Client: The target is the divalent-cation tolerance protein CutA from Calditrichota: MQALLVYSTFPDEKSAREAARILLDKHLAACCTVTPGVRSLYHWQGKVENSEEILLTIKSALSCYPHLEDLLQKHHPYEVPEIIAHKIDLLSESYARWIESIVSEACP

The starting nanobody, numbered sequentially, is: EVQLVESGGGLVQAGGSLRLSCVASGISFFAEMNAWYRQPPGNERDWVATITDDSTSYADSVKGRFTVSRDNAKNTLYLQMNSLEPEDTATYYCWDVEYRIWGQGTLVTVSS

The predicted pose of the binder on its target:
């Protein structure tokens, strides 16, 4: 199992929590962390925007990623949401086994 | 009863190609997500490829050589395997996330 860390930013906590619930209910994520108070500066339609956002941090596995991304896109309030991922090269053995125990229902 | 049945395995020389099929029965169509896994002799089952309505993804070891596709009207999942290597020798299984079921597997043997 290749563990995966996924990030996505949301306009409000309610939408971030709703997306997290969907992923957790489908066992496509072992853990979702909701971080408020994030400031995003980004190019949009020829301007640099400055927005307060919510960061959703997702712990999952590479084999789940296509389905995870699809659901995240479908349930995201933005038309072009930030969804990016890193392979987790190093994590504790016990934490890796826990992630696998959760996501293996959807992504064995 | 819902069943998945893999076919298309066999003996092939390195550099060759095979196309695997997985036919679902007992339902009208596949679920949101399907995947191919493989179990090399004496080893754990490994993820190969995943398909949804909108995207596909592949394990690094098969990227550029394997293509997953499906025909929902025929309840069939496909794996096109090109440029086969001896390391691709395994029993290949299809997986359905909605029903959380495996097929019986189809053996692919790649000789050098």
């Amino acid at each position: 199992m290749q563990a995966l860390l996924v990030y996505s930013t949301f306009p409000d906590e309610k939408s971030a929590r709703e997306a997290a619930r969907i992923l957790l209910d489908k066992h496509l994520a072992a853990c979702c962390t909701v971080t408020p108070g994030v400031r995003s500066l980004y190019h949009w339609q020829g301007k640099v925007e400055n927005s307060e956002e919510i960061l959703l941090t997702i712990k999952s596995a590479l084999s789940c990623y296509p389905h995870l991304e699809d659901l995240l896109q479908k349930h995201h309030p933005y038309e072009v949401p930030e969804i990016i991922a890193h392979k987790i090269d190093l994590l504790s053995e016990s934490y890796a086994r826990w992630i696998e125990s959760i996501v293996s229902e959807a992504c064995p | 009863e819902v069943q998945l049945v893999e076919s298309g395995g066999g003996l092939v020389q390195a550099g060759g190609s095979l196309r695997l099929s997985c036919v679902a029965s007992g339902i009208s169509f596949f679920a949101e997500m399907n995947a191919w896994y493989r179990q090399p002799p004496g080893n754990e089952r490994d993820w190969v490829a995943t398909i949804t309505d909108d995207s596909t993804s592949y394990a690094d070891s098969v990227k550029g050589r394997f293509t997953v596709s499906r025909d929902n009207a025929k309840n069939t999942l496909y794996l096109q395997m090109n440029s086969l290597e001896p390391e691709d020798t395994a029993t290949y299984y299809c997986w359905d996330v909605e029903y959380r079921i495996w097929g019986q597997g189809t053996l692919v043997t790649v000789s050098s």

Consultant: All structures and outcomes here are computed predictions of the interface, not measurements.

Client: Any binding penalty from V97N in the nanobody?

Consultant: Yes, a predicted penalty. Val97 in CDR3 rests against the target's Ala106, and with asparagine no reliable pose emerges. A polar amide probably suits that methyl group poorly.

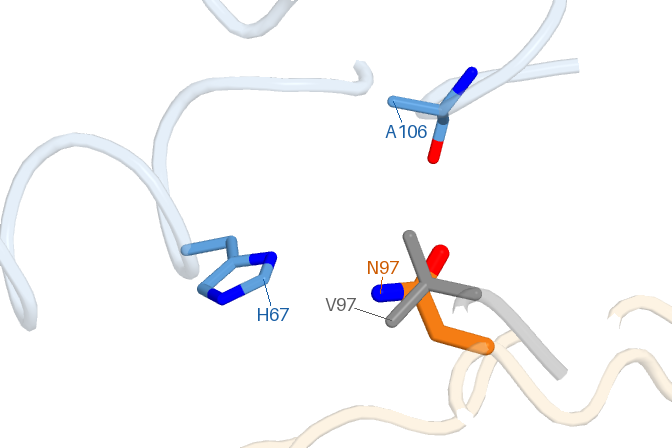
V97N, with the old side chain gray, the new one orange, and target residues His67 and Ala106 blue. Each close-up shows one of several predicted models, with close polar atoms joined by dashes; the text follows the consensus of the predictions, so the two can differ.

Client: Briefly, how does T50I+S55F change binding?

Consultant: It erodes predicted binding. In CDR2, Thr50 lies against the target's Pro66, which Ser55 only grazes. The new design has no dependable placement, perhaps from crowding, though either swap could be responsible.

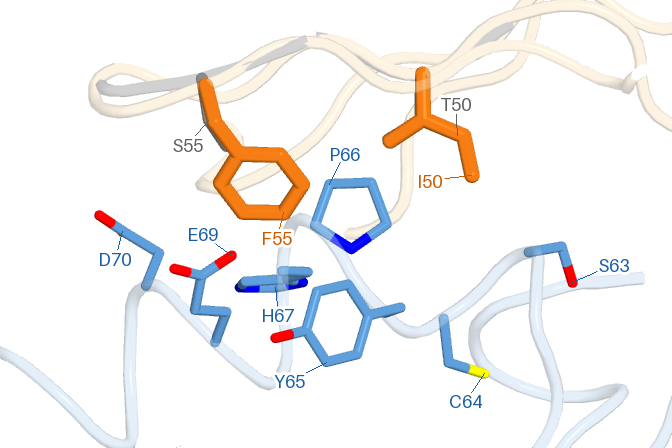
T50I+S55F overlaid on the earlier pose, near target Ser63, Pro66 and Asp70.

Client: Is binding preserved with M33L?

Consultant: No, it's predicted to drop. Met33 in CDR1 touches the target's His67, while leucine leaves the pose uncertain. A branched side chain may fit less well than flexible methionine.

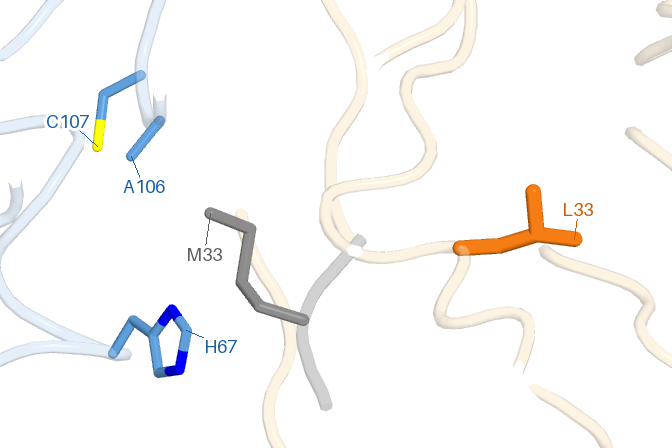
M33L overlaid on the earlier pose, near target His67, Ala106 and Cys107.

Client: How's binding affected by T52D?

Consultant: Negatively, in the prediction. Thr52 in CDR2 meets the target's Pro66 and His67, and the aspartate design doesn't dock convincingly. Repulsion from the target's nearby Asp70 is a plausible cause.

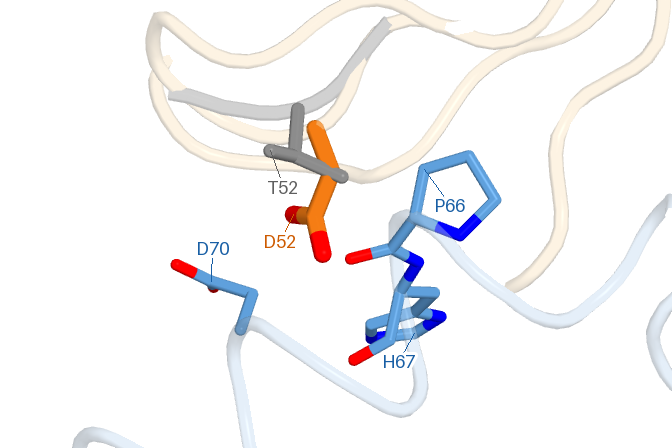
T52D overlaid on the earlier pose, near target Pro66, His67 and Asp70.

Client: Any penalty from S55F alone?

Consultant: Yes, modelled binding weakens. Serine just brushes the target's Pro66, yet phenylalanine is enough to unsettle the pose, suggesting this part of CDR2 accommodates a large ring poorly.

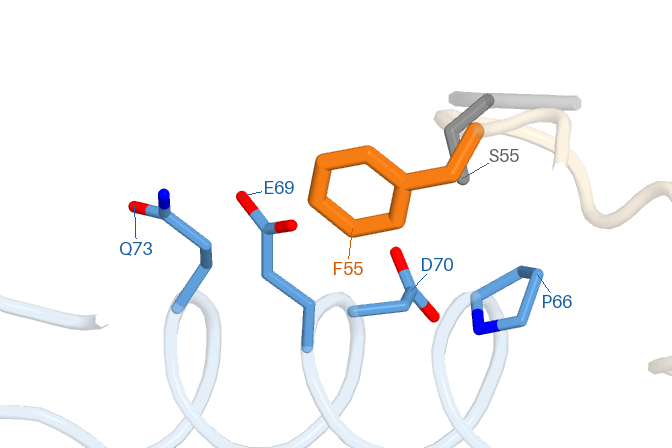
S55F with target Pro66, Glu69, Asp70 and Gln73.

Client: What does S57R do?

Consultant: It erodes computed binding. Ser57 in CDR2 sits against the target's Pro66, and arginine yields no trustworthy arrangement. The long, charged side chain may not fit there.

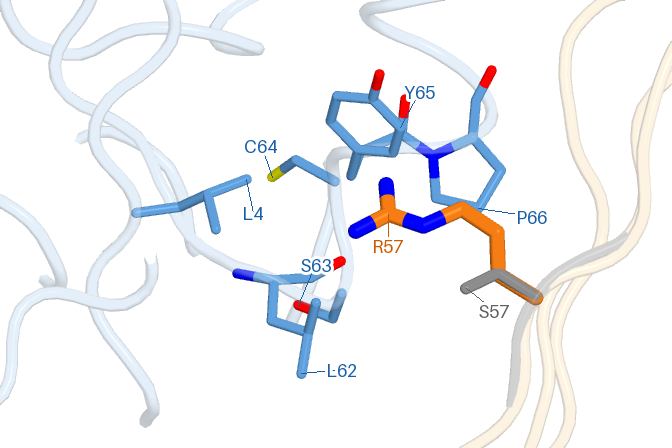
S57R overlaid on the earlier pose, near target Leu62, Tyr65 and Pro66.

Client: Is binding preserved with E32P+W95P?

Consultant: No, it's expected to fall. Glu32 in CDR1 forms a salt bridge with the target's Lys26 and a hydrogen bond to His67. Trp95 in CDR3 hydrogen-bonds to the target's Ala106 backbone and leans on Pro108. Proline can't supply those bonds, and the pose becomes unclear, though the swaps aren't separated. The starting sequence remains the working design.

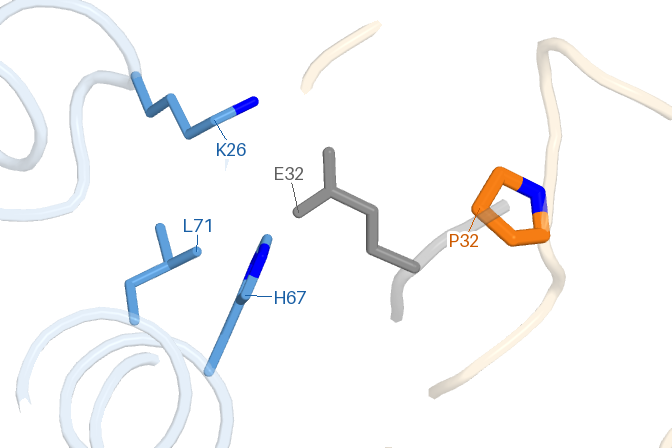
E32P overlaid on the earlier pose, near target Lys26, His67 and Leu71.

Client: How's binding affected by A31Q+T52S?

Consultant: Positively, with a large predicted gain, so both swaps enter the working design. Position 31 in CDR1 has no steady target contact before or after, and Ser52 keeps threonine's contacts with the target's Pro66 and His67.

Elsewhere, the binder's Met33 reaches target Cys107, and its Ser55 settles against target Pro66. Binder Asp53 replaces Asp54 beside the like-charged target Asp70. Smaller serine may let CDR2 seat better, but neither swap can be credited alone.

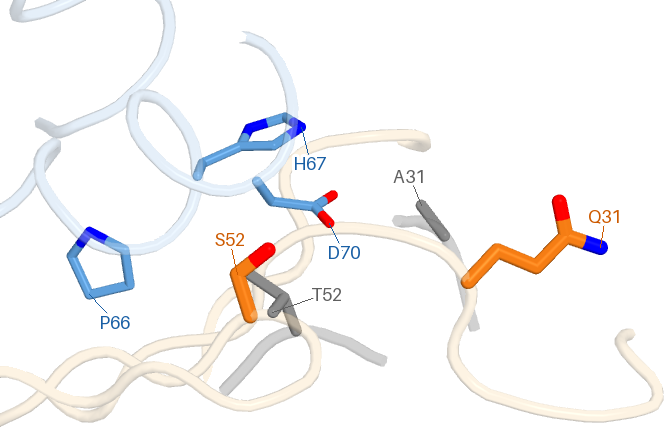
A31Q+T52S with target Pro66, His67 and Asp70.

Client: Any penalty from D53M+S55G?

Consultant: Yes, a large predicted one. Although Asp53 in CDR2 lies against the target's Asp70, it also forms a salt bridge with target Lys74. Met53 makes only a backbone hydrogen bond to that aspartate. Gly55 loses serine's hydrogen bond to target Glu69 and most of its contact with Pro66, while binder Asp54 moves back near target Asp70. Either lost polar link could matter.

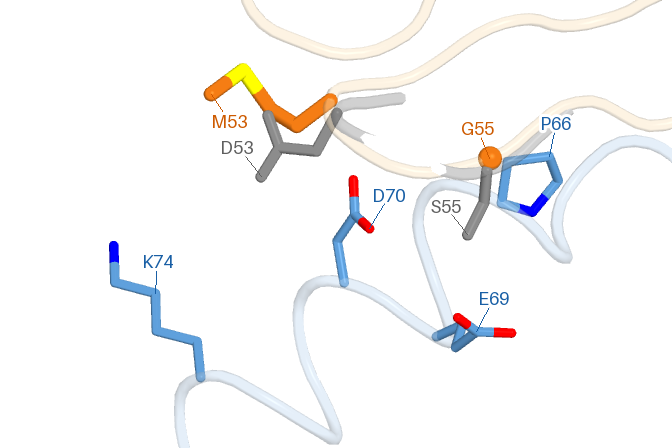
D53M+S55G with target Pro66, Glu69, Asp70 and Lys74.

Client: Briefly, how does T56I+S57N change binding?

Consultant: It sharply erodes predicted binding. Position 56 in CDR2 only skims the target's Pro66 either way. In the working design, Ser57 touches target Leu62 and Pro66 and hydrogen-bonds to the Leu62 backbone, whereas asparagine keeps only the proline contact. That loss is a likely contributor, though it isn't isolated.

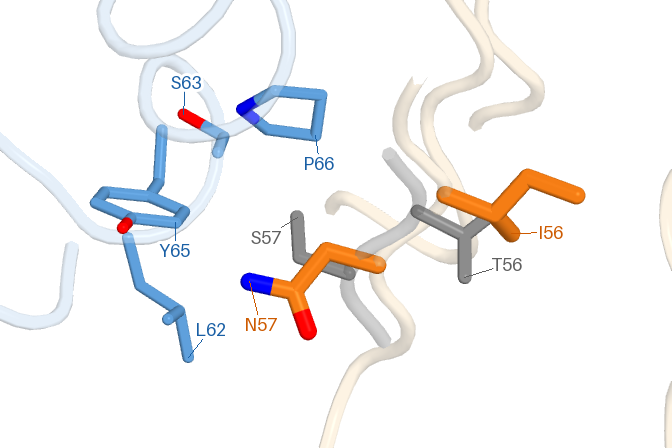
T56I+S57N with target Leu62, Ser63, Tyr65 and Pro66.

Client: Is binding preserved with S57I?

Consultant: No, computed binding is reduced. Isoleucine touches the target's Leu62 and Pro66 and adds Tyr65, but has no hydroxyl for the backbone hydrogen bond. Neighboring CDR2 contacts rearrange too. Extra nonpolar surface apparently can't replace a small, well-placed serine.

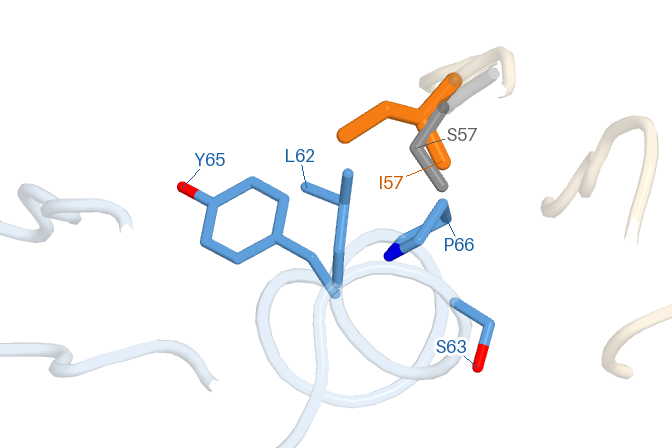
S57I with target Leu62, Ser63, Tyr65 and Pro66.

Client: How's binding affected by R100Q?

Consultant: Very negatively, by prediction. Arg100 in CDR3 lies along the target's Glu105 and forms a salt bridge with it. With neutral glutamine the complex has no reliable pose, suggesting that the charge pair is an anchor.

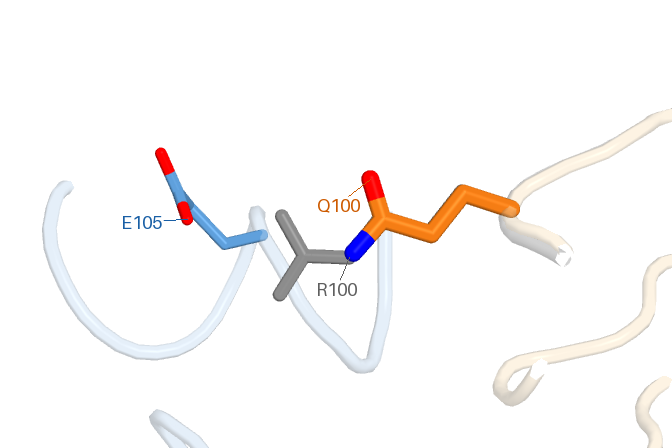
R100Q overlaid on the earlier pose, near target Glu105.

Client: Any penalty from T50S?

Consultant: None; it's a large predicted bonus, and Ser50 joins the working design. Serine keeps threonine's hydrogen bond to the target's Ser63 backbone and its contact with Pro66, but no longer presses against Ser63.

The binder's Met33 trades target Cys107 for Cys64 and Pro66, while its Glu32 loses the hydrogen bond to target His67. Removing a methyl while keeping the hydroxyl probably allows a closer fit.

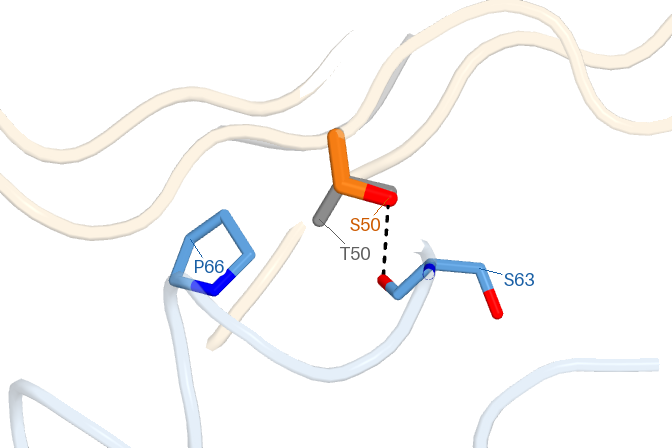
T50S with target Ser63 and Pro66.

Client: In short, what does S52L+R100Y do?

Consultant: It severely erodes modelled binding. Ser52 now touches the target's Pro66 and hydrogen-bonds to Asp70, while binder Arg100 pairs with target Glu105. The swaps remove both hydroxyl and charge, and no convincing pose remains. Either could be responsible.

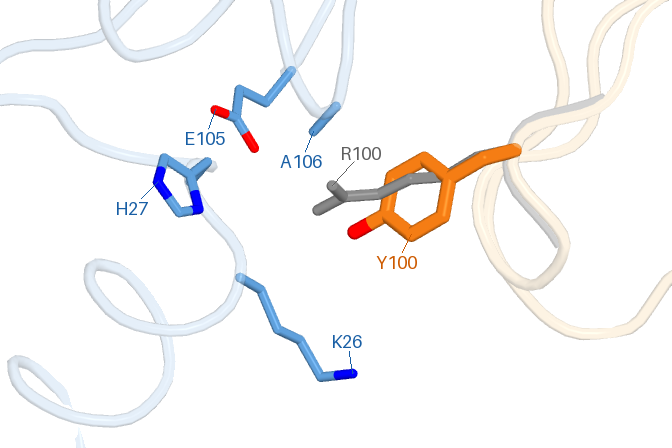
R100Y overlaid on the earlier pose, near target Lys26, His27, Glu105 and Ala106.

Client: Is binding preserved with I51F+D53R?

Consultant: Yes, essentially preserved in the prediction, so the working design stays as it is. Position 51 in CDR2 hardly reaches the target's Pro66 with either residue. Arg53 rests against target Asp70, removing a like-charge pairing without forming a salt bridge. The contacts don't explain why that brings no gain.

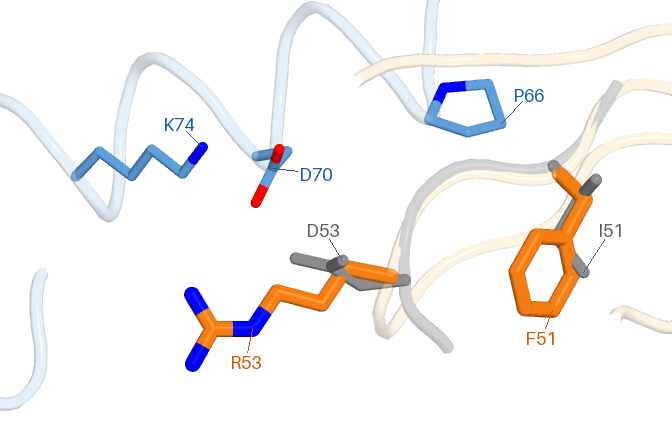
I51F+D53R with target Pro66, Asp70 and Lys74.

Client: How's binding affected by D54V?

Consultant: Positively, as modelled, and the working design takes the swap. Asp54 in CDR2 has no stable contact, whereas valine nestles against the target's Glu69 and Asp70. Binder Ser52 gains a hydrogen bond to the target's Pro66 backbone, though binder Ser55 slips off that proline. A neutral side chain probably approaches this acidic stretch of helix more easily.

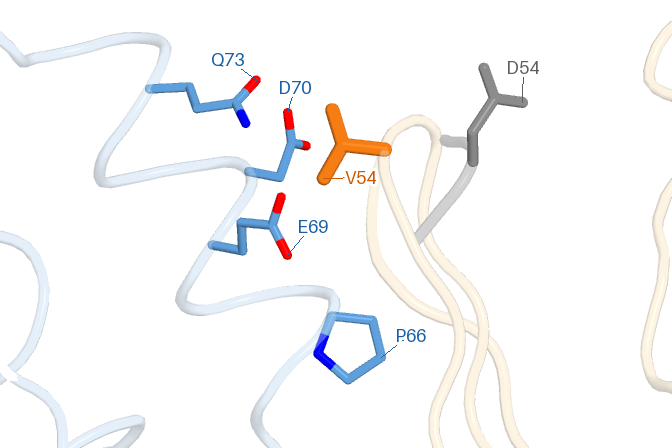
D54V with target Pro66, Glu69, Asp70 and Gln73.

Client: Any penalty from S52H+V97Y?

Consultant: Yes, a predicted penalty, so neither swap is kept. His52 trades the hydrogen bond to the target's Pro66 backbone for one to Asp70, and adds contact with His67. Binder Tyr97 keeps target Ala106, reaches His67 and hydrogen-bonds to the Lys26 backbone.

However, the binder loses Glu32's salt bridge and Val54's contacts. The larger rings may displace more useful interactions than they create, though their separate effects are unknown.

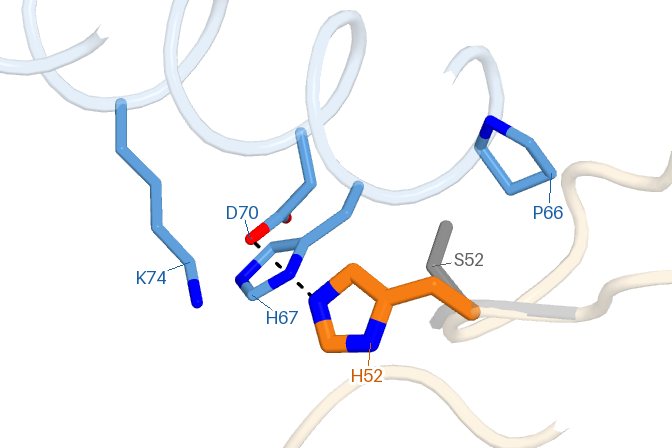
S52H with target Pro66, His67, Asp70 and Lys74.

Client: Which design is best overall?

Consultant: The one carrying A31Q+T50S+T52S+D54V, predicted to bind far better than the start: EVQLVESGGGLVQAGGSLRLSCVASGISFFQEMNAWYRQPPGNERDWVASISDVSTSYADSVKGRFTVSRDNAKNTLYLQMNSLEPEDTATYYCWDVEYRIWGQGTLVTVSS

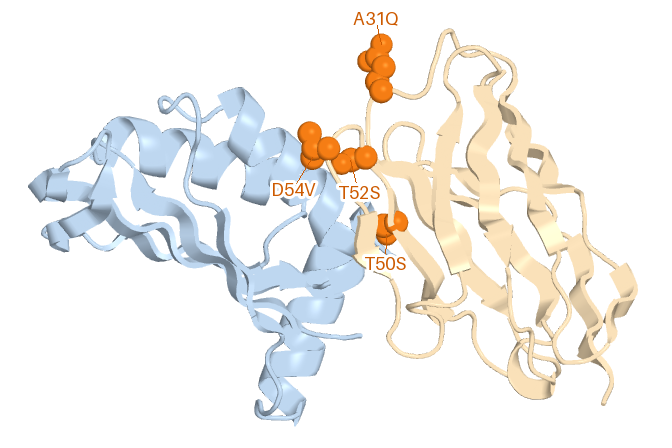
The final complex, with the target pale blue, the binder pale orange, and the side chains of A31Q+T50S+T52S+D54V as orange spheres.

Client: What does this target want from a binder?

Consultant: The predictions favor small hydroxyl side chains in CDR2. Ser50, Ser52 and Ser57 surround the target's Pro66 and hydrogen-bond to its backbone at Ser63, Pro66 and Leu62, respectively. Facing the target's Glu69 and Asp70, they favor neutral Val54 and hydrogen-bonding Ser55.

They also favor keeping the binder's flexible Met33 against target Cys64, Pro66 and His67, and its nonpolar Val97 on target Ala106. Binder Arg100 and Glu32 supply opposite charges for target Glu105 and Lys26, and binder Trp95 meets target Ala106 and Pro108.

The framework contributes too, though no swap probes it. Its Tyr37 and Trp102 contact target Pro108, its Trp47 covers target Leu62 and Ser63, and its Asp60 pairs with target Lys87.

On the binder, the predictions argue against bulk at 55 and 57, and probably at 50 and 52, where the evidence comes from paired swaps. They also disfavor aspartate at 52, leucine at 33, asparagine at 97 and losing the positive charge at 100.